# Designing a Minibinder for a Surface of Grease and Charge

The chemical problem here is a surface that asks for two things at once. Our target was the NADAR domain-containing protein from Stanwilliamsviridae. Its site offers greasy side chains, with V96, I146, A149 and M152 on helices and M124, F135 and F144 on loops. Charged residues sit among them: R100 and E153 on helices, R138 and K142 on loops. A binder has to cover the grease without stranding the charge.

Target sequence: MTNVIAKFDGDNFFLSNFYVSPMVFSGPSYLDGMELTFQTGEAAFQAAKVRSMTEATDPEKMDYLKSVADASTPKKAKDAGRAVKIDLEHWEAIKVKCMREVVFQKFQQNPELRVKLMETGHAMLVEGNTWGDKFWGRCEGKGFNILGAILMEVRGYWLWTAESNRRSFERDMG

The binder was a 63-residue minibinder made of helices.

Starting binder sequence: MDERIREFIEEGGTAEELLELLEDPKLEPYAVVFRGLLAPHSYDLEAAHRAFVAFAREQIENE

Here is the predicted structure of the unmutated complex.
């Protein structure tokens, strides 16, 4: 493996959770009958904390979800997520699964970004950062790079899907 | 680093042993890392295993 995208800026900013990538979420995961659009992966991820608001009433969950959906920047969505009271043990147990769902939906619902993701080929994707995040990314050469790993997993799915569709098209023509 | 992962690396564990080890839900972050490595290595289990070992050794070295 010889190609590395070491941080998500410039032409690679679309890999960042801060990139504008509208995603619609609905169904029982949030509130019954509710459908909300989140403008960024960061907002969608912070919204997922509603699943860990185990002592909150439905109106409190609704207020939280709307505040994150209405946040004018991903930083404001992140700040809302830092302020909300949640069952931390529950959240820690599900947060990786939540991030995987968010990243999948980002590229499922935004075909133009899906193409860009596939165009990174087999490059190693690393969320390099200077703010010390060693779980989701890497800082000073250290970290799990869980966001990068999820991105590569999702890229692999779409590359496989694209190959399967191409083979089906060629079979139908032959 | 989880001590079981450290021991696995230090003992030179195989790809099959890694798959079995990563079935433990408590090691989910490591399982996510491994799955992220599969596609870049064309789902070649041995290549992904070598890449995972390299990742883990790099993290140990940077501790």
């Amino acid at each position: 493996m010889t190609n590395v995208i070491a941080k998500f800026d410039g032409d690679n900013f679309f890999l960042s959770n801060f990139y504008v990538s509208p995603m619609v979420f609905s169904g029982p995961s949030y509130l019954d009958g509710m459908e909300l659009t989140f403008q960024t992966g960061e907002a969608a991820f912070q919204a997922a904390k509603v699943r860990s608001m185990t002592e909150a009433t439905d109106p409190e969950k609704m207020d939280y979800l709307k505040s994150v959906a209405d946040a004018s920047t991903p930083k404001k969505a992140k700040d809302a997520g830092r302020a909300v009271k949640i069952d931390l043990e529950h959240w820690e147990a599900i947060k990786v699964k939540c991030m995987r769902e968010v990243v999948f939906q980002k590229f499922q619902q935004n075909p133009e970004l899906r193409v860009k993701l596939m165009e990174t080929g087999h490059a190693m994707l690393v969320e390099g950062n200077t703010w010390g995040d060693k779980f989701w990314g890497r800082c000073e050469g250290k970290g799990f790079n869980i966001l990068g790993a999820i991105l590569m997993e999702v890229r692999g799915y779409w590359l496989w899907t694209a190959e399967s569709n191409r083979r089906s098209f060629e079979r139908d023509m032959g | 680093m989880d001590e079981r992962i450290r021991e696995f690396i230090e003992e030179g564990g195989t790809a099959e042993e890694l798959l079995e080890l990563l079935e433990d839900p408590k090691l989910e972050p490591y399982a996510v890392v491994f799955r992220g490595l599969l596609a870049p290595h064309s789902y070649d289990l041995e290549a992904a295993h070598r890449a995972f070992v390299a990742f883990a050794r790099e993290q140990i070295e940077n501790e």

Its third helix did most of the modelled work. Binder P29 and Y30 packed on target F144, V32 lay against I146 and A149, and R35 paired with E153. On the fourth helix, F55 also packed on F144, while E58 formed a salt bridge with R138. No binding measurement stands behind anything said here: structures and outcomes alike are computed.

Each round altered the best design so far, which I will call the current lead.

## Round 1: V to M at position 33

This change underperformed the current lead by a wide margin in silico. Binder V33, on the third helix, had only grazed target F144, I146 and A149. With M33 the model could not settle on a trustworthy placement, so there are no new contacts to read. Methionine is longer than valine, and the likeliest reading is that the extra length was hard to fit there. The lead stayed as it was.

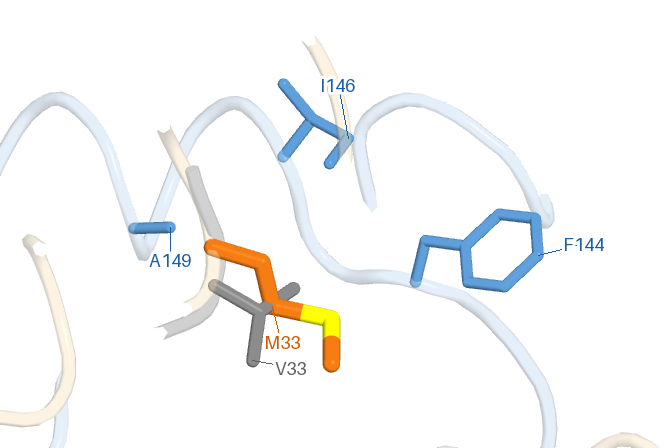
Close-up of V to M at position 33, with the old side chain in gray, the new one in orange and target residues F144, I146 and A149 in blue. Only one of the repeated predictions is pictured each time, with dashes for its possible hydrogen bonds; the discussion ignores those that don't recur across predictions.

## Round 2: V to A at position 33

Alanine at the same position also fell far behind the current lead in silico. The starting point was the same light touch on F144, I146 and A149, and again no reliable docked arrangement came out. Alanine is smaller than valine and still greasy, so lost bulk may be the issue. Taken with the first round, this suggests a position sensitive to size in both directions. V33 was kept.

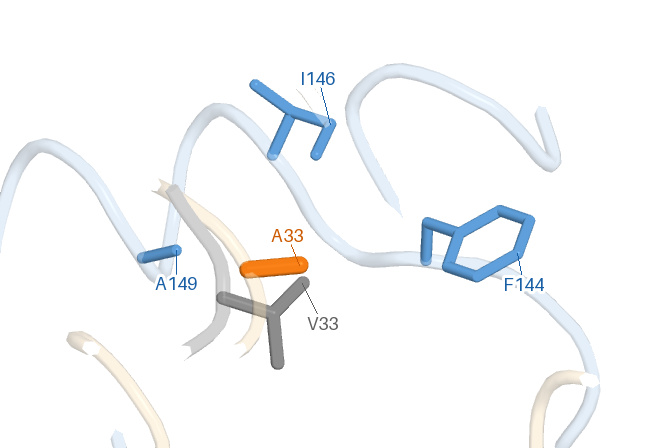
Close-up of V to A at position 33, with target residues F144, I146 and A149.

## Round 3: E to D at 28, Q to N at 59, N to Q at 62

Together, these three changes underperformed in silico, by a plain margin. Binder E28, on the third helix, had packed on target V96. On the fourth helix, Q59 had brushed R138 and G143, and N62 had packed on K142. The variant's placement was too uncertain to show what replaced those contacts. Each change altered side-chain length by one carbon while keeping its chemical type, so length may have mattered, but nothing here separates the three. None was carried forward.

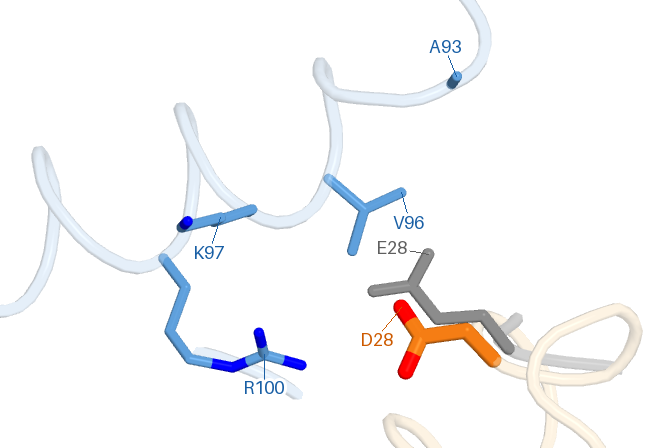
Close-up of E to D at position 28, with target residues A93, V96, K97 and R100.

## Round 4: E to Q at 28, R to I at 35, N to S at 62

This trio did far worse than the current lead in silico. Two of the changes removed a charge. Binder E28 had packed on V96, and R35 had packed on E153 and formed a salt bridge with it, despite the like charge of R100 nearby. N62 had packed on K142. No dependable pose survived. Isoleucine cannot pair with E153, which may have contributed, but the blame cannot be divided among three changes. The lead was unchanged.

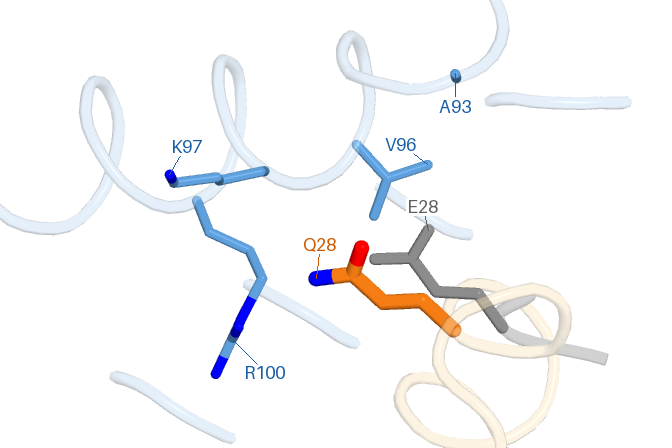
Close-up of E to Q at position 28, with target residues A93, V96, K97 and R100.

## Round 5: V to D at position 33

Aspartate at 33 underperformed by a large margin in silico. V33 had been lightly touching F144, I146 and A149, all nonpolar, and the model gave no credible placement for D33. A negative charge facing such neighbors would probably pay a cost for losing water with nothing evident to repay it. Valine remained.

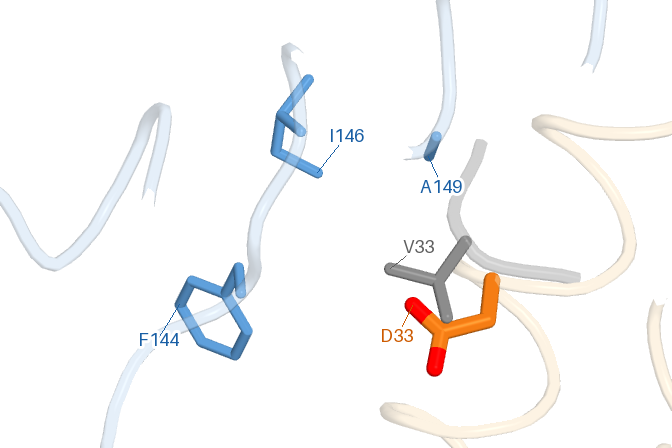
Close-up of V to D at position 33, with target residues F144, I146 and A149.

## Round 6: V to Q at position 32

One step along the helix, this change outperformed the current lead by a wide margin in silico. V32 had packed on target I146 and A149. Q32 packed on V96, I146 and I150, and also hydrogen-bonded to R100 and E153. Elsewhere, binder E28 gained a salt bridge with R100, while L37 lost its packing on M124. A plausible reason is that glutamine's polar end could engage the charged pair while the rest of the side chain stayed against the grease. Q32 joined the lead.

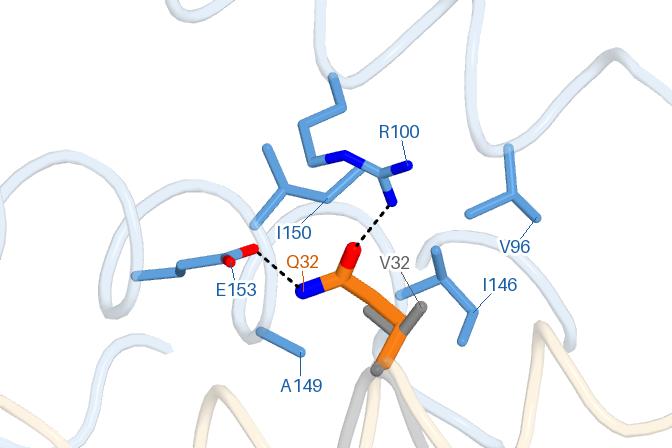
Close-up of V to Q at position 32, with target residues V96, R100, I146, A149, I150 and E153.

## Round 7: L to E at 19, P to R at 40, S to T at 42

This combination outperformed the current lead in silico, by a plain margin. Position 19, on the second helix, had no steady target contact before or after. At the end of the third helix, P40 had only skimmed H122 and M152, whereas R40 packed on M124 and M152 and its side chain hydrogen-bonded to the backbone of H122. In the loop beyond, S42 had touched nothing steadily, and T42 packed on H122. Binder L37 also regained M124. The longer, polar arginine probably offered more reach than proline, but the gain belongs to the set. All three changes were carried forward.

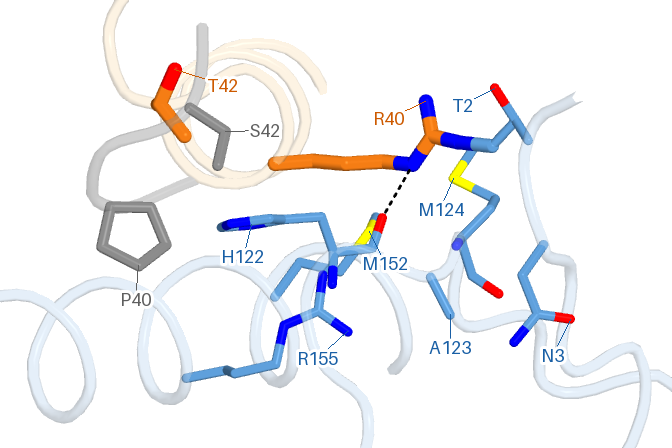
Close-up of P to R at position 40 and S to T at position 42, the old binder laid onto the new pose, with target residues T2, N3, H122, A123, M124, M152 and R155.

## Round 8: Q to A at position 32

Replacing the new glutamine with alanine outperformed the current lead in silico, again plainly. That deserves a pause, because Q32 had been packing on V96, I146 and I150 and bonding to R100 and E153. A32 merely grazed V96, I146 and A149. Meanwhile, binder R35 gained packing on R100, and the side chain of Y43 gained a hydrogen bond to the backbone of G156. Perhaps a small residue let the surrounding contacts settle better; in any case, the glutamine's hydrogen bonds were evidently not essential to the prediction. A32 entered the lead.

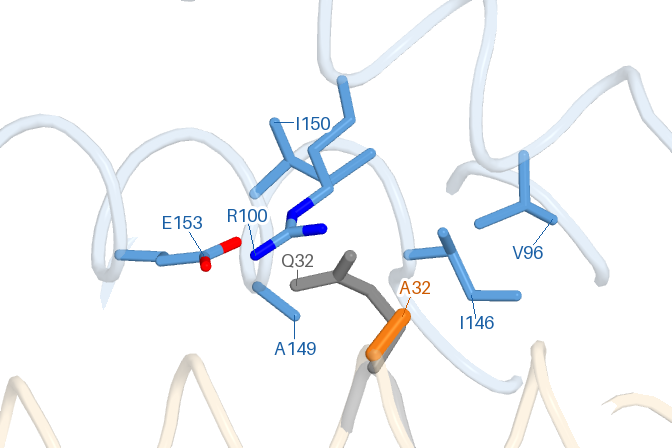
Close-up of Q to A at position 32, with target residues V96, R100, I146, A149, I150 and E153.

## Round 9: Q to N at position 59

On its own, this change left the design far behind the current lead in silico. By now Q59, on the fourth helix, packed on target F144. N59 gave no pose worth trusting. Asparagine carries the same amide on a side chain one carbon shorter, so it may have been unable to keep that cover over the aromatic ring. Q59 stayed.

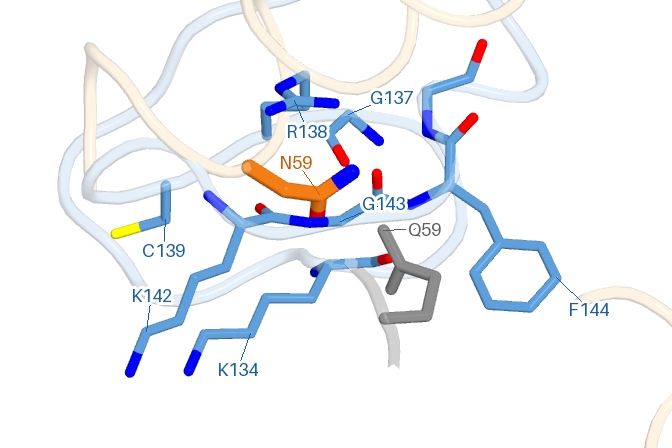
Close-up of Q to N at position 59, the variant laid onto the earlier design's pose, with target residues K134, G137, R138, C139, K142, G143, F144 and N145.

## Round 10: A to V at 32, A to R at 39, Q to N at 59

This set underperformed the current lead by a wide margin in silico, yet here the contacts could be read. V32 packed on I146 where A32 had only grazed it. R39 packed on M152, E153 and G156, which A39 had barely met. N59 traded packing on F144 for a hydrogen bond to the backbone of G143, and the backbone of binder N62 gained one to K142. Against that, R35 lost its packing on R100 and Y43 lost its bond to G156. Q to N at 59 had already failed alone and may have weighed here too, but the contacts do not settle the cause. Nothing was carried forward.

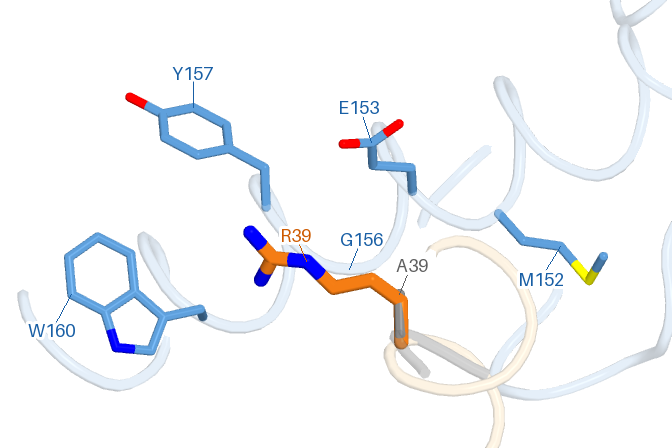
Close-up of A to R at position 39, with target residues M152, E153, G156, Y157 and W160.

## Round 11: V to L at position 33

Leucine at 33 was a large step down from the current lead in silico. V33 now packed on F144, and L33 yielded no secure placement. Leucine is just as greasy as valine but one carbon larger, so hydrophobicity alone does not seem to satisfy this position; size likely counts as well. V33 held its place.

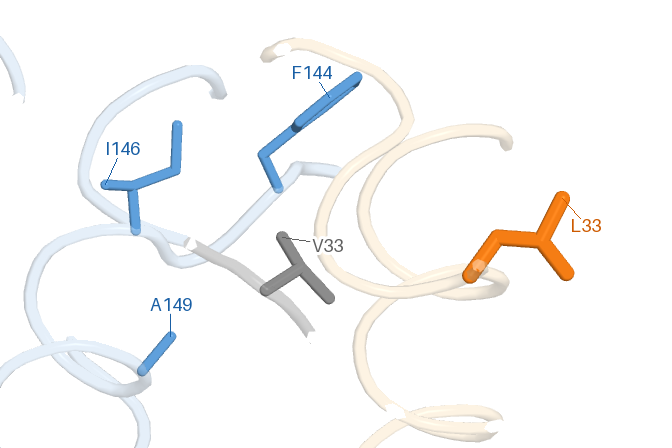
Close-up of V to L at position 33, the variant laid onto the earlier design's pose, with target residues F144, I146 and A149.

## Round 12: A to K at position 32

Lysine at 32 underperformed heavily in silico. A32 had lightly met V96, I146 and A149, and with K32 the docked arrangement became unreliable. Lysine is long and positively charged, and R100 lies close to this part of the site, so repulsion is a reasonable suspicion. A32 was retained.

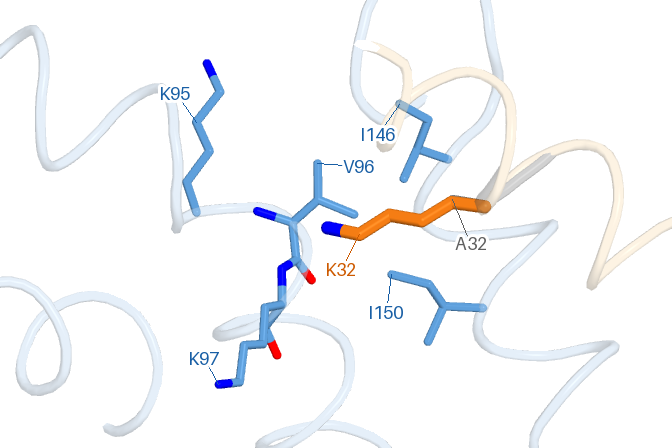
Close-up of A to K at position 32, the variant laid onto the earlier design's pose, with target residues K95, V96, K97, I146 and I150.

## Round 13: R to H at position 40

Histidine in place of arginine fell far short of the current lead in silico. R40 had packed on M124 and M152 while its side chain bonded to the backbone of H122. H40 left no pose from which to read replacements. Histidine is shorter, and may not have reached the same partners. R40 stayed.

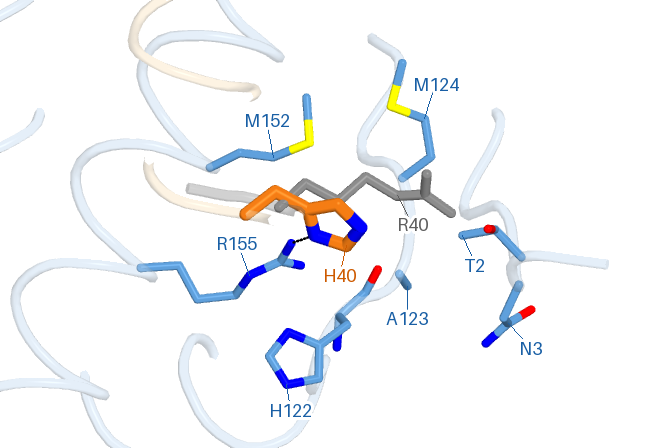
Close-up of R to H at position 40, with target residues T2, N3, H122, A123, M124, M152 and R155.

## Round 14: R to Y at 35, F to H at 55, N to D at 62

These changes together did far worse than the current lead in silico. R35 had packed on R100 and E153 and held its salt bridge with E153, F55 had packed on F144, and N62 had packed on K142. The model offered no firm placement for the variant. Neutral tyrosine cannot replace the salt bridge, one possible factor among three inseparable changes. The lead did not move.

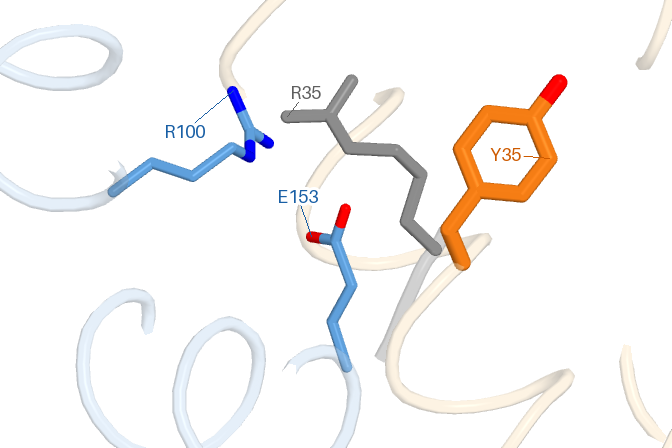
Close-up of R to Y at position 35, with target residues R100 and E153.

## Round 15: R to Q at position 35

Glutamine at 35 underperformed in silico, plainly but not drastically. Q35 still packed on E153, but the salt bridge and the packing on R100 were gone. A32 gained packing on I146, while T42 lost H122 and Y43 lost its bond to the backbone of G156. Losing the positive charge opposite E153 is the simplest explanation, even though it also removed a like charge from beside R100. R35 was kept.

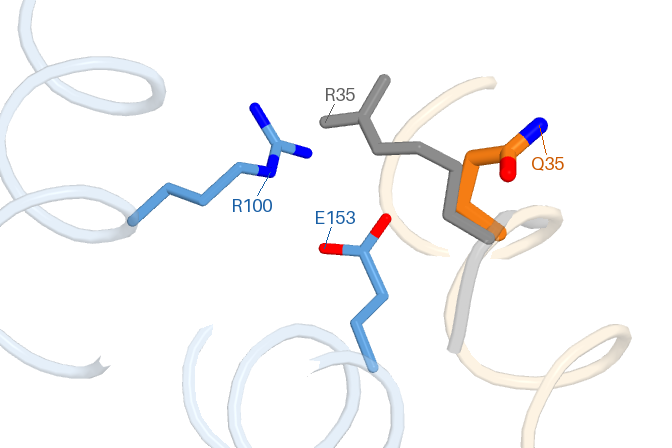
Close-up of R to Q at position 35, with target residues R100 and E153.

## Round 16: G to R at position 36

Arginine at 36 trailed the current lead by a wide margin in silico. G36, on the third helix, had skimmed A149, M152 and E153, and R36 produced no convincing pose. Where a glycine lies this close to a target helix, a large side chain probably has too little room. G36 remained.

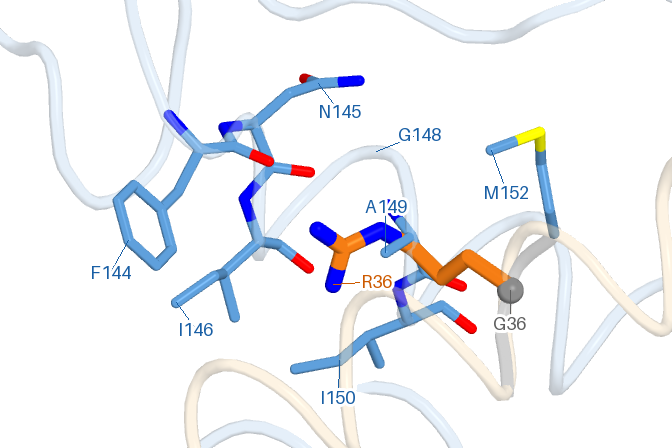
Close-up of G to R at position 36, the variant laid onto the earlier design's pose, with target residues F144, N145, I146, G148, A149, I150 and M152.

## The final design

The best design was therefore the lead from round 8, carrying E19, A32, R40 and T42. It outperformed the starting binder by a wide margin in silico, with a confidently predicted interface.

Final binder sequence: MDERIREFIEEGGTAEELEELLEDPKLEPYAAVFRGLLARHTYDLEAAHRAFVAFAREQIENE

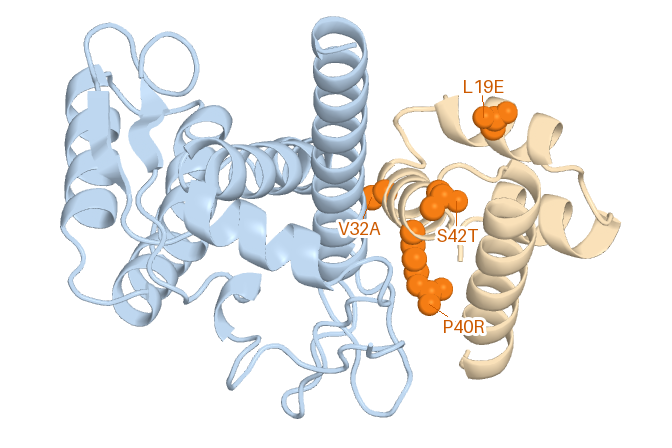
The whole final complex, with the target in pale blue, the binder in pale orange and the side chains that differ from the start as orange spheres.

## What this target wants from a binder

The predictions favor a third helix that lies close to the target. Position 33 wants valine: larger, smaller and charged replacements all fared far worse. Position 32 favors small alanine; glutamine beat valine there, but lysine failed badly. Position 36 favors glycine, and arginine there is best avoided.

Around that core, charge and reach matter. Position 35 favors arginine facing E153, since glutamine alone was worse. Position 40 favors arginine over histidine, to reach H122, M124 and M152; its advantage over proline was seen only alongside E19 and T42, so the credit is shared.

On the fourth helix, position 59 favors glutamine against F144, and shortening it to asparagine is a poor bet. F55 on F144, E58 with R138, and the contacts of P29 and Y30 all persist in the final model. F55 was changed only in company and the other three never, so their importance is inferred from contacts. E28 and N62 were likewise altered only in groups that did worse, so keeping them is the cautious choice, not a proven need.

The broader lesson is that more contacts did not always mean a better prediction. Alanine at 32 touched less than glutamine and still came out ahead.